# Nanobody replacements at the surface of an Enterococcus faecalis DUF1642 protein

The surface covered by the nanobody lay mostly on loops of the DUF1642 domain-containing protein from Enterococcus faecalis, with small contributions from a helix and a strand. All structures and outcomes below came from computational modelling, and none was tested in the laboratory.

Target sequence: MMNTNEKEQLYYVDFINDGDVHKRLILDHENGKYNIVDWSDNLIGLVQEMFTEQEIKAIDERYWPFAVKLEEE

Starting nanobody (VHH) sequence: QVQLQESGGGLVQAGGSLRLSCAASGSVFGILDSGWYRQAPGKEREQVAGINYLGNTYYADSVKGRFTISRDNDTVYLQMNSLKPEDTAVYYCAALIRERGSTPPFRPYWGQGTQVTVSS

Predicted structure:
Amino acid sequence: MMNTNEKEQLYYVDFINDGDVHKRLILDHENGKYNIVDWSDNLIGLVQEMFTEQEIKAIDERYWPFAVKLEEE
Amino acid sequence: QVQLQESGGGLVQAGGSLRLSCAASGSVFGILDSGWYRQAPGKEREQVAGINYLGNTYYADSVKGRFTISRDNDTVYLQMNSLKPEDTAVYYCAALIRERGSTPPFRPYWGQGTQVTVSS
């Protein structure tokens, strides 16, 4: 029996430019724009920070190597 | 197609409580983030509370300690206690939803709103 509500694997897209600052891709659904922000910000609501593999590749295939799986804990 | 529908609004005296519900219906594959927003006449819409995929929550300072957001599969709730006249507004549910069978991305959906009126 198929579970029609199975969850798809989600990822952060994290760009590490130096050891002290971590940058993360977000999509601001209020204005439809992508931004790269400090991933330590607590962004909840219409700001998306978790993406499927298909979403990441559709934005830019070069982002895929920066994908980080959500922790399974 | 996916729709969000709020319920539970109404008229209540100051100090009272209301529980808002937001049900997602249609071909919902998954809900990422969701939240409650409100707009009073002549004011900009503001986020009241949010809950993400991991269960982390956000509350506006004006409602902390009085409002509690929660989520049960495809339904999002807002428990509103100790209501004040300044809480009077139309309350909107919003969520990032992926439709079953669709390709990404997640998309924002908004409910039609439910009126909450708090009389003194």

Residues were numbered sequentially along each chain, without an antibody numbering scheme. All replacements were in the nanobody, and each mutant was compared with the parent sequence, meaning the best design up to that point. The model could not place the starting nanobody on the target with confidence.

## The CDR2 and CDR3 loops

N52I+L54M, in CDR2, was less likely to bind, by the model. It exchanged a polar amide for a branched hydrocarbon and a leucine for a more flexible methionine. Neither parent nor mutant docked reliably, so no contact explained the decline.

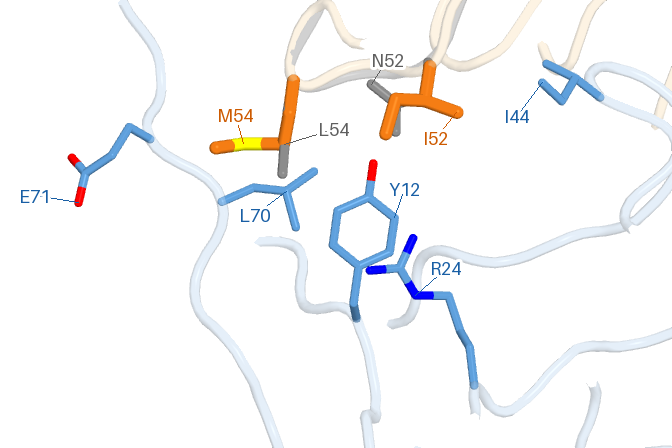
N52I+L54M near target Y12, R24, I44, L70 and E71, with old side chains in gray, new ones in orange and target residues in blue. In every panel, a dashed line is a polar contact in that particular model; some don't hold up in repeat predictions, and the text doesn't count them.

F106N, in CDR3, was predicted to diminish binding. A small polar amide took the place of an aromatic ring. The loss of nonpolar surface may have mattered, although the placement was uncertain both before and after.

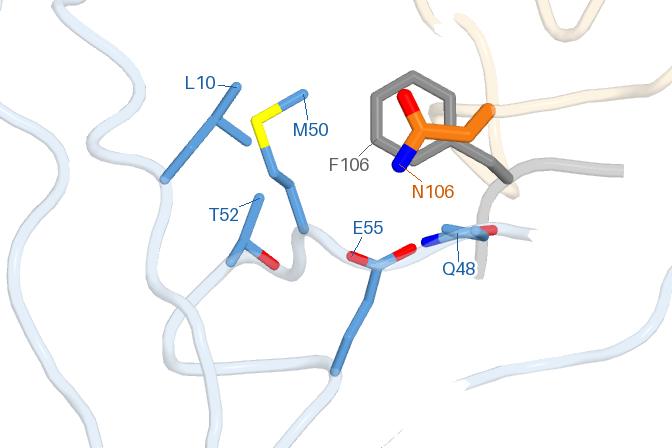
F106N with target L10, Q48, M50, T52 and E55.

L54V left predicted binding about the same. Shortening this CDR2 side chain kept it hydrophobic and did not settle the docking. The starting sequence remained the parent.

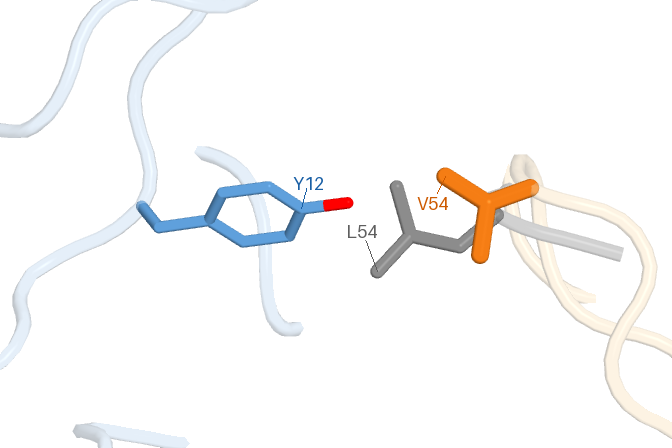
L54V near target Y12, with the old binder overlaid on the new pose.

The calculation disfavored R98P+R100Y. The pair removed two positive charges from CDR3, plausibly a drawback against an acidic target, and proline also restricted the backbone. No dependable contacts were available to distinguish these effects.

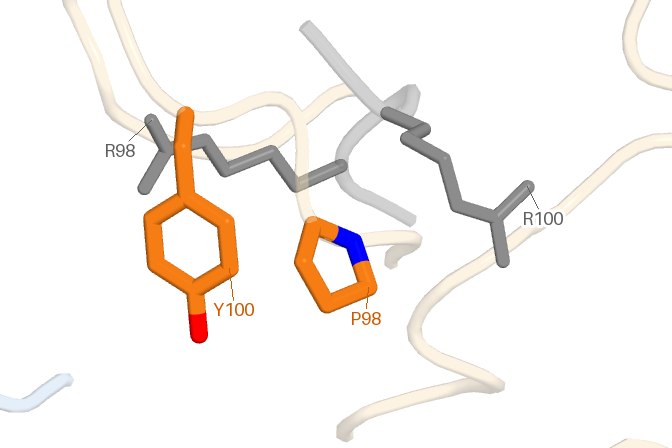
R98P+R100Y, with no target residue near enough to be drawn.

N52W gave a poorer predicted binder. Tryptophan made this CDR2 position much larger and less polar, but with the complex still poorly defined, the cause was unclear.

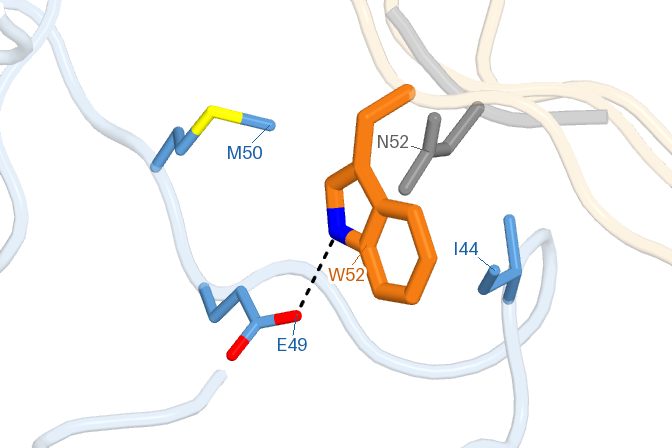
N52W with target I44, E49 and M50.

N52D+T103N was predicted to be harmless, though no improvement. Aspartate kept the size and shape of asparagine while adding a negative charge, and CDR3 position 103 stayed small and polar. The docking remained unresolved, and the parent was retained.

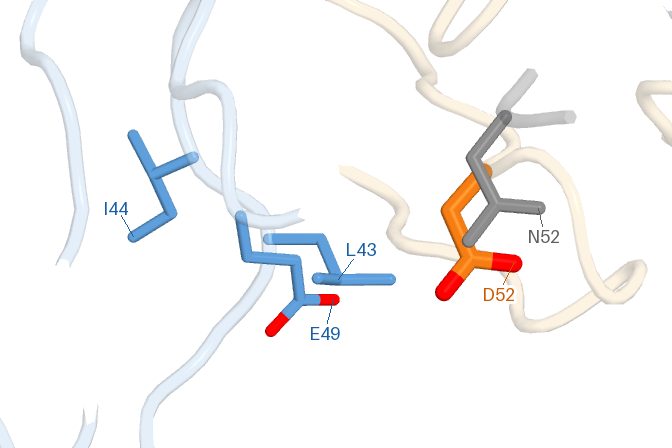
N52D with target L43, I44 and E49.

## CDR1 and the neighboring loops

G30S was predicted to boost binding and became the parent sequence. The model now placed the nanobody well enough for contacts to be read, yet S30 in CDR1 had no consistent partner on the target. Serine allows fewer backbone conformations than glycine, so the benefit may have come from a better-defined loop.

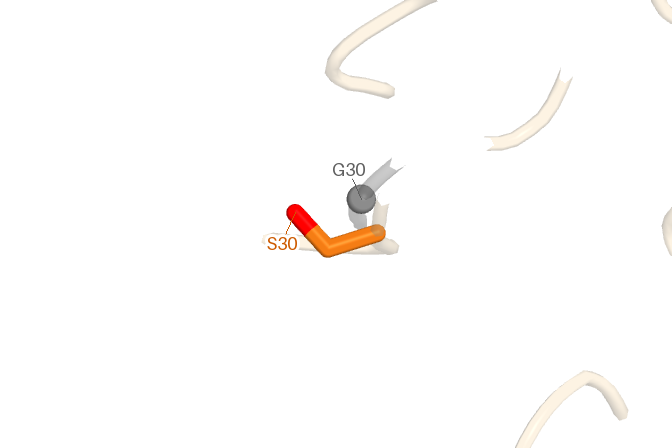
G30S, with no target residue near enough to be drawn.

I51L+R98L was far less likely to bind, by the model. In the parent, I51 of CDR2 only grazed target I44, whereas R98 of CDR3 hydrogen-bonded to the backbone of target E8 and rested against target L10. The mutant had no reliable placement. A leucine side chain could not supply that hydrogen bond, which made R98L a plausible cause, but an effect of I51L on the shape of CDR2 could not be excluded.

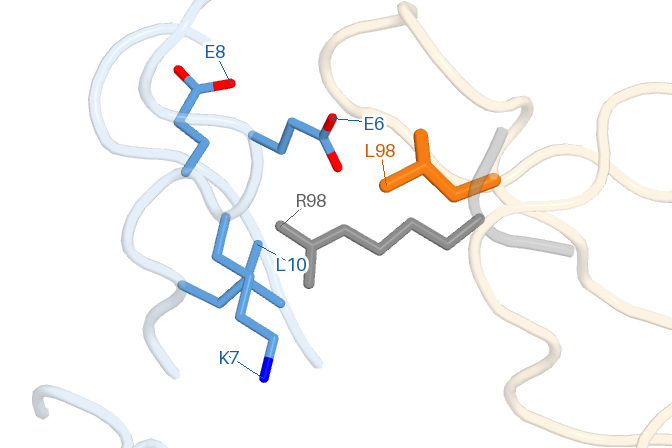
R98L with target E6, K7, E8 and L10.

V28I made little difference to predicted binding and was not kept. Neither side chain at this CDR1 position engaged the target consistently. Elsewhere, binder R98 gained a salt bridge to target E72 but also approached the like-charged target K7, changes that may have offset each other.

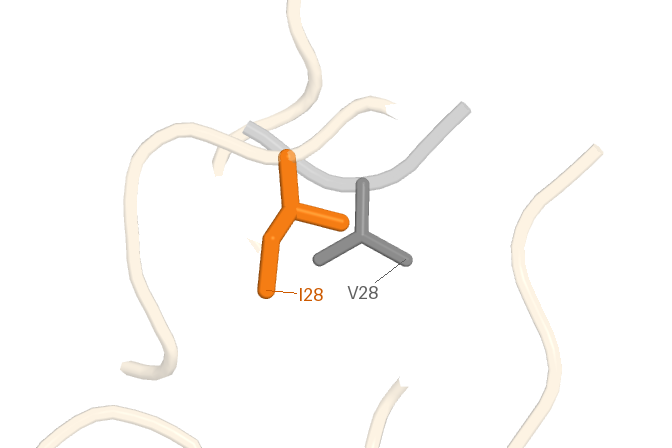
V28I, with no target residue near enough to be drawn.

## The face opposite target L10 and M50

Y53G+A95K was predicted to be harmful. Y53 in CDR2 had hydrogen-bonded to target Y12 and lain against target E49 and M50, while glycine kept only a faint touch on M50. In CDR3, the light contact of A95 with target L46 disappeared with lysine.

The nanobody also shifted, bringing its L32, Y58 and L96 against target Q48, N42 and L46, respectively. Binder P105 left target T52, and binder F106 left target M50. The new contacts apparently did not make up for the losses, although the two replacements could not be judged separately.

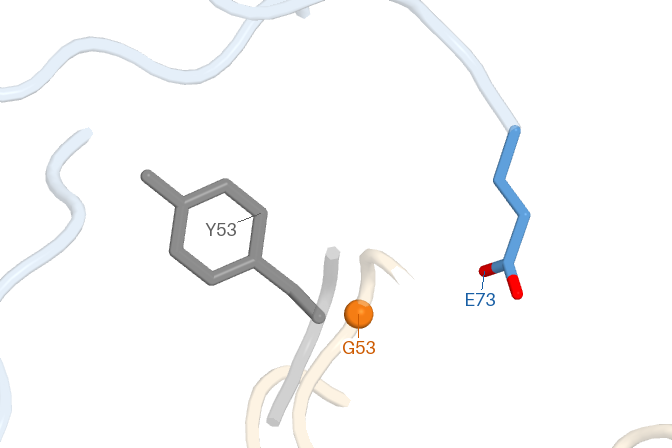
Y53G near target E73, with the old binder overlaid on the new pose.

F106Y was a poorer predicted binder than the parent. Phenylalanine had sat against target L10, Q48 and M50. Tyrosine gave up this packing and instead hydrogen-bonded to target E8 and, through its backbone, to target E55.

In the altered pose, binder Y37 and Q47 bonded to the target backbone at L46 and G45, and binder L32 met target Q48. However, binder F29, N52 and R98 lost their contacts with target K7, I44 and the E8 backbone, respectively. The added hydroxyl seemed to favor a more polar arrangement at the expense of useful packing.

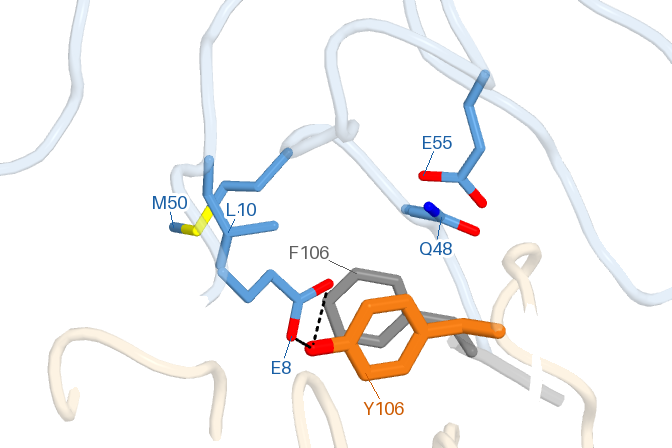
F106Y with target E8, L10, Q48, M50 and E55.

The calculation favored N56S, which joined G30S in the parent sequence. N56 in CDR2 had only brushed target N42 and I44, and the smaller serine made no lasting contact. The nanobody moved so that its L32 met target Q48, Y53 met target L10 and L54 met target M50. It gave up the contacts of F29 with target K7 and N52 with target I44, along with the hydrogen bond from Y53 to target Y12. The gain was probably indirect, with a smaller residue allowing CDR2 to sit better on the nonpolar patch.

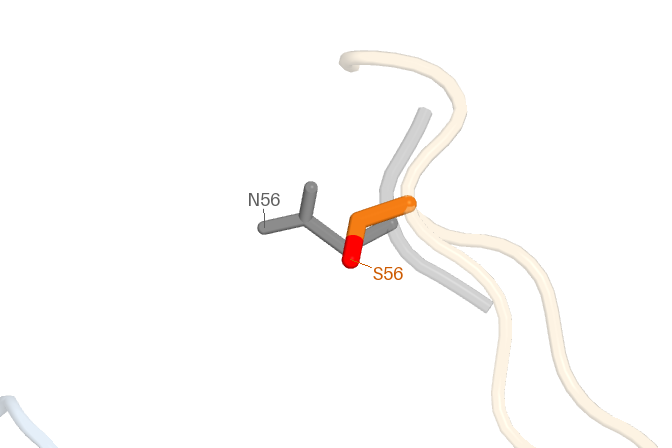
N56S, with no target residue near enough to be drawn.

F106W was predicted to diminish binding sharply. In the new parent, F106 lay against target L10 and Q48, and its backbone hydrogen-bonded to target E55. With tryptophan, the model no longer found a dependable docking. The larger ring may have been too bulky, and together with the asparagine and tyrosine mutants it suggested a site selective for both size and polarity.

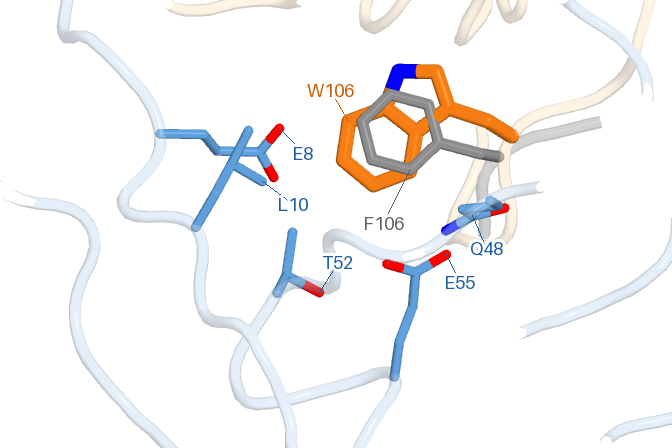
F106W with target E8, L10, Q48, T52 and E55.

Y53R+P105G was more likely to bind, by the model, and both replacements were carried forward. Y53 had contacted target L10, M50, L70 and E72, with a hydrogen bond to E72. Arginine stayed against E72 and formed salt bridges to both it and target E8. In CDR3, glycine kept only a trace of the contact that P105 had made with target E55.

Binder D33 also came against target G45 and framework Q47 bonded to the backbone of target I44, while binder T103 left target Q54. A positive charge between two glutamates offered a reasonable explanation for the gain, but added CDR3 flexibility could also have contributed.

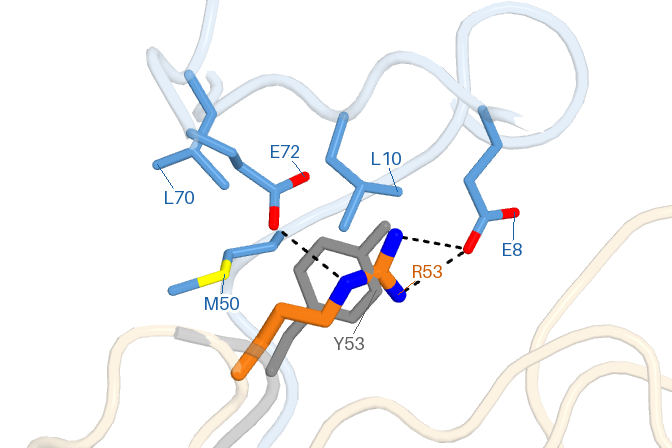
Y53R with target E8, L10, M50, L70 and E72.

## The target loops around N42 and E8

T57I+R98G was disfavored by the calculation. The backbone hydrogen bond from CDR2 T57 to target N42 gave way to a marginal contact of isoleucine with target I44. Glycine removed the salt bridge from R98 to target E8, and binder S30 and R53 also lost their bonds to that glutamate. New contacts of R53 with target L10 and of F106 with target E55 apparently did not compensate. Loss of the network around E8 was a likely cause, although R98G was not tested alone.

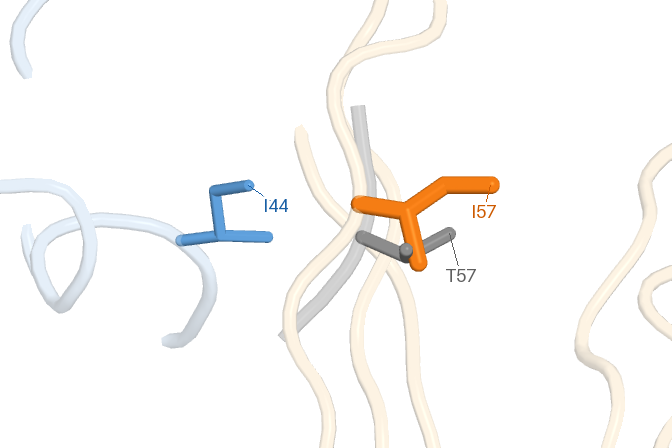
T57I with target I44.

N52V+F106L gave a much poorer predicted binder. In the parent, N52 rested on target I44, and F106 held its contacts with target L10, Q48 and E55. The mutant could not be placed reliably. Both replacements were hydrophobic, so nonpolar character alone seemed insufficient, but the loss could not be assigned to either one.

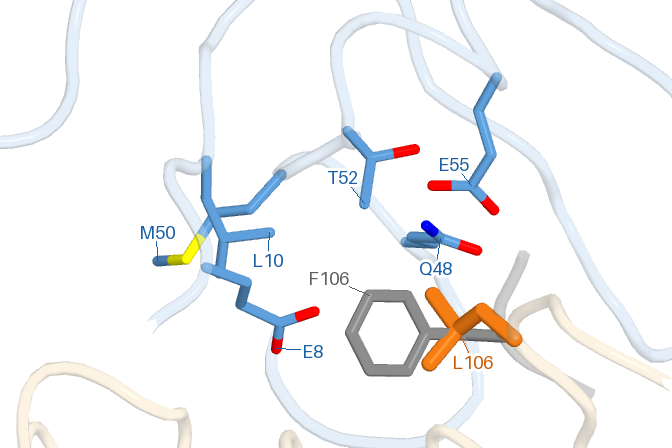
F106L with target E8, L10, Q48, M50, T52 and E55.

T57L+Y58I left predicted binding essentially unchanged and was not adopted. L57 lost the backbone hydrogen bond to target N42 and only skimmed target I44. I58 preserved the tyrosine's contact with I44 and added one with N42, while binder A94 moved off target L46. This edge of CDR2 appeared tolerant, unless gains and losses had cancelled.

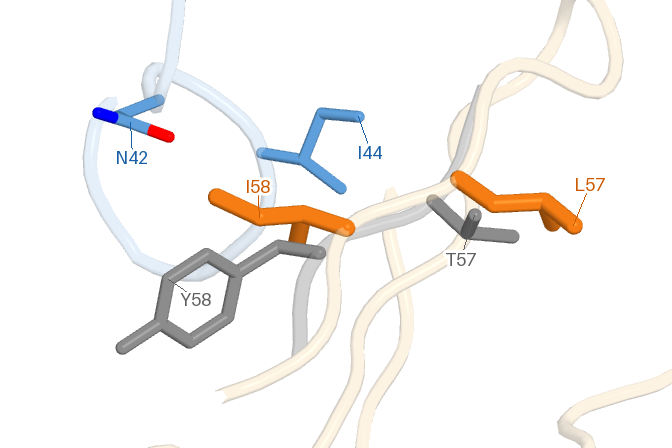
T57L+Y58I with target N42 and I44.

## The interface as a whole

The best design carried G30S+Y53R+N56S+P105G. It was a far better predicted binder than the starting nanobody, although confidence in its modelled interface was only moderate.

Final sequence: QVQLQESGGGLVQAGGSLRLSCAASGSVFSILDSGWYRQAPGKEREQVAGINRLGSTYYADSVKGRFTISRDNDTVYLQMNSLKPEDTAVYYCAALIRERGSTPGFRPYWGQGTQVTVSS

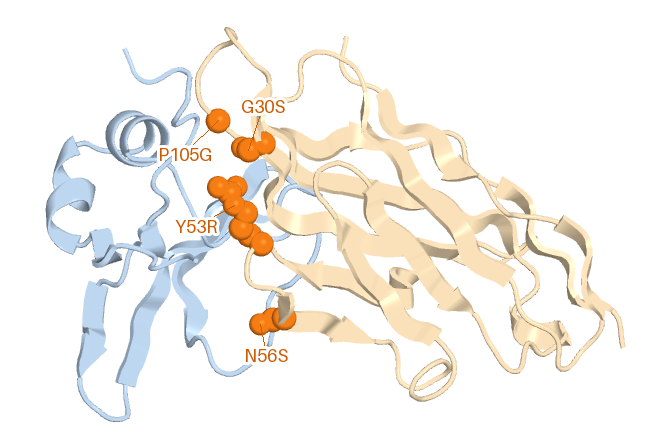
The final complex, with the target in pale blue, the binder in pale orange and side chains that differ from the start as orange spheres.

The predictions favored positive and hydrogen-bonding side chains opposite the target's acidic loops. Binder R53 paired with target E8 and E72, R98 with E8, and R100 with E6, while S30 added a hydrogen bond to E8. Every mutant lacking R98 fared worse, though each also carried a second replacement.

Beside these charges, the model favored well-fitted nonpolar side chains. Binder F106 covered target L10 and Q48, L32 met Q48 and M50, and L54 met M50 and L70. Target L46 was contacted by binder A94, L96 and W110, and target I44 by binder N52 and Y58. Binder D33 and Q47 hydrogen-bonded to the target backbone at G45 and I44.

Overall, the predictions favored serine at binder positions 30 and 56, arginine facing the glutamates, a small polar residue at 52 and phenylalanine at 106. They argued against removing the CDR3 arginines, putting hydrophobic or bulky residues at 52, or making position 106 larger or more polar.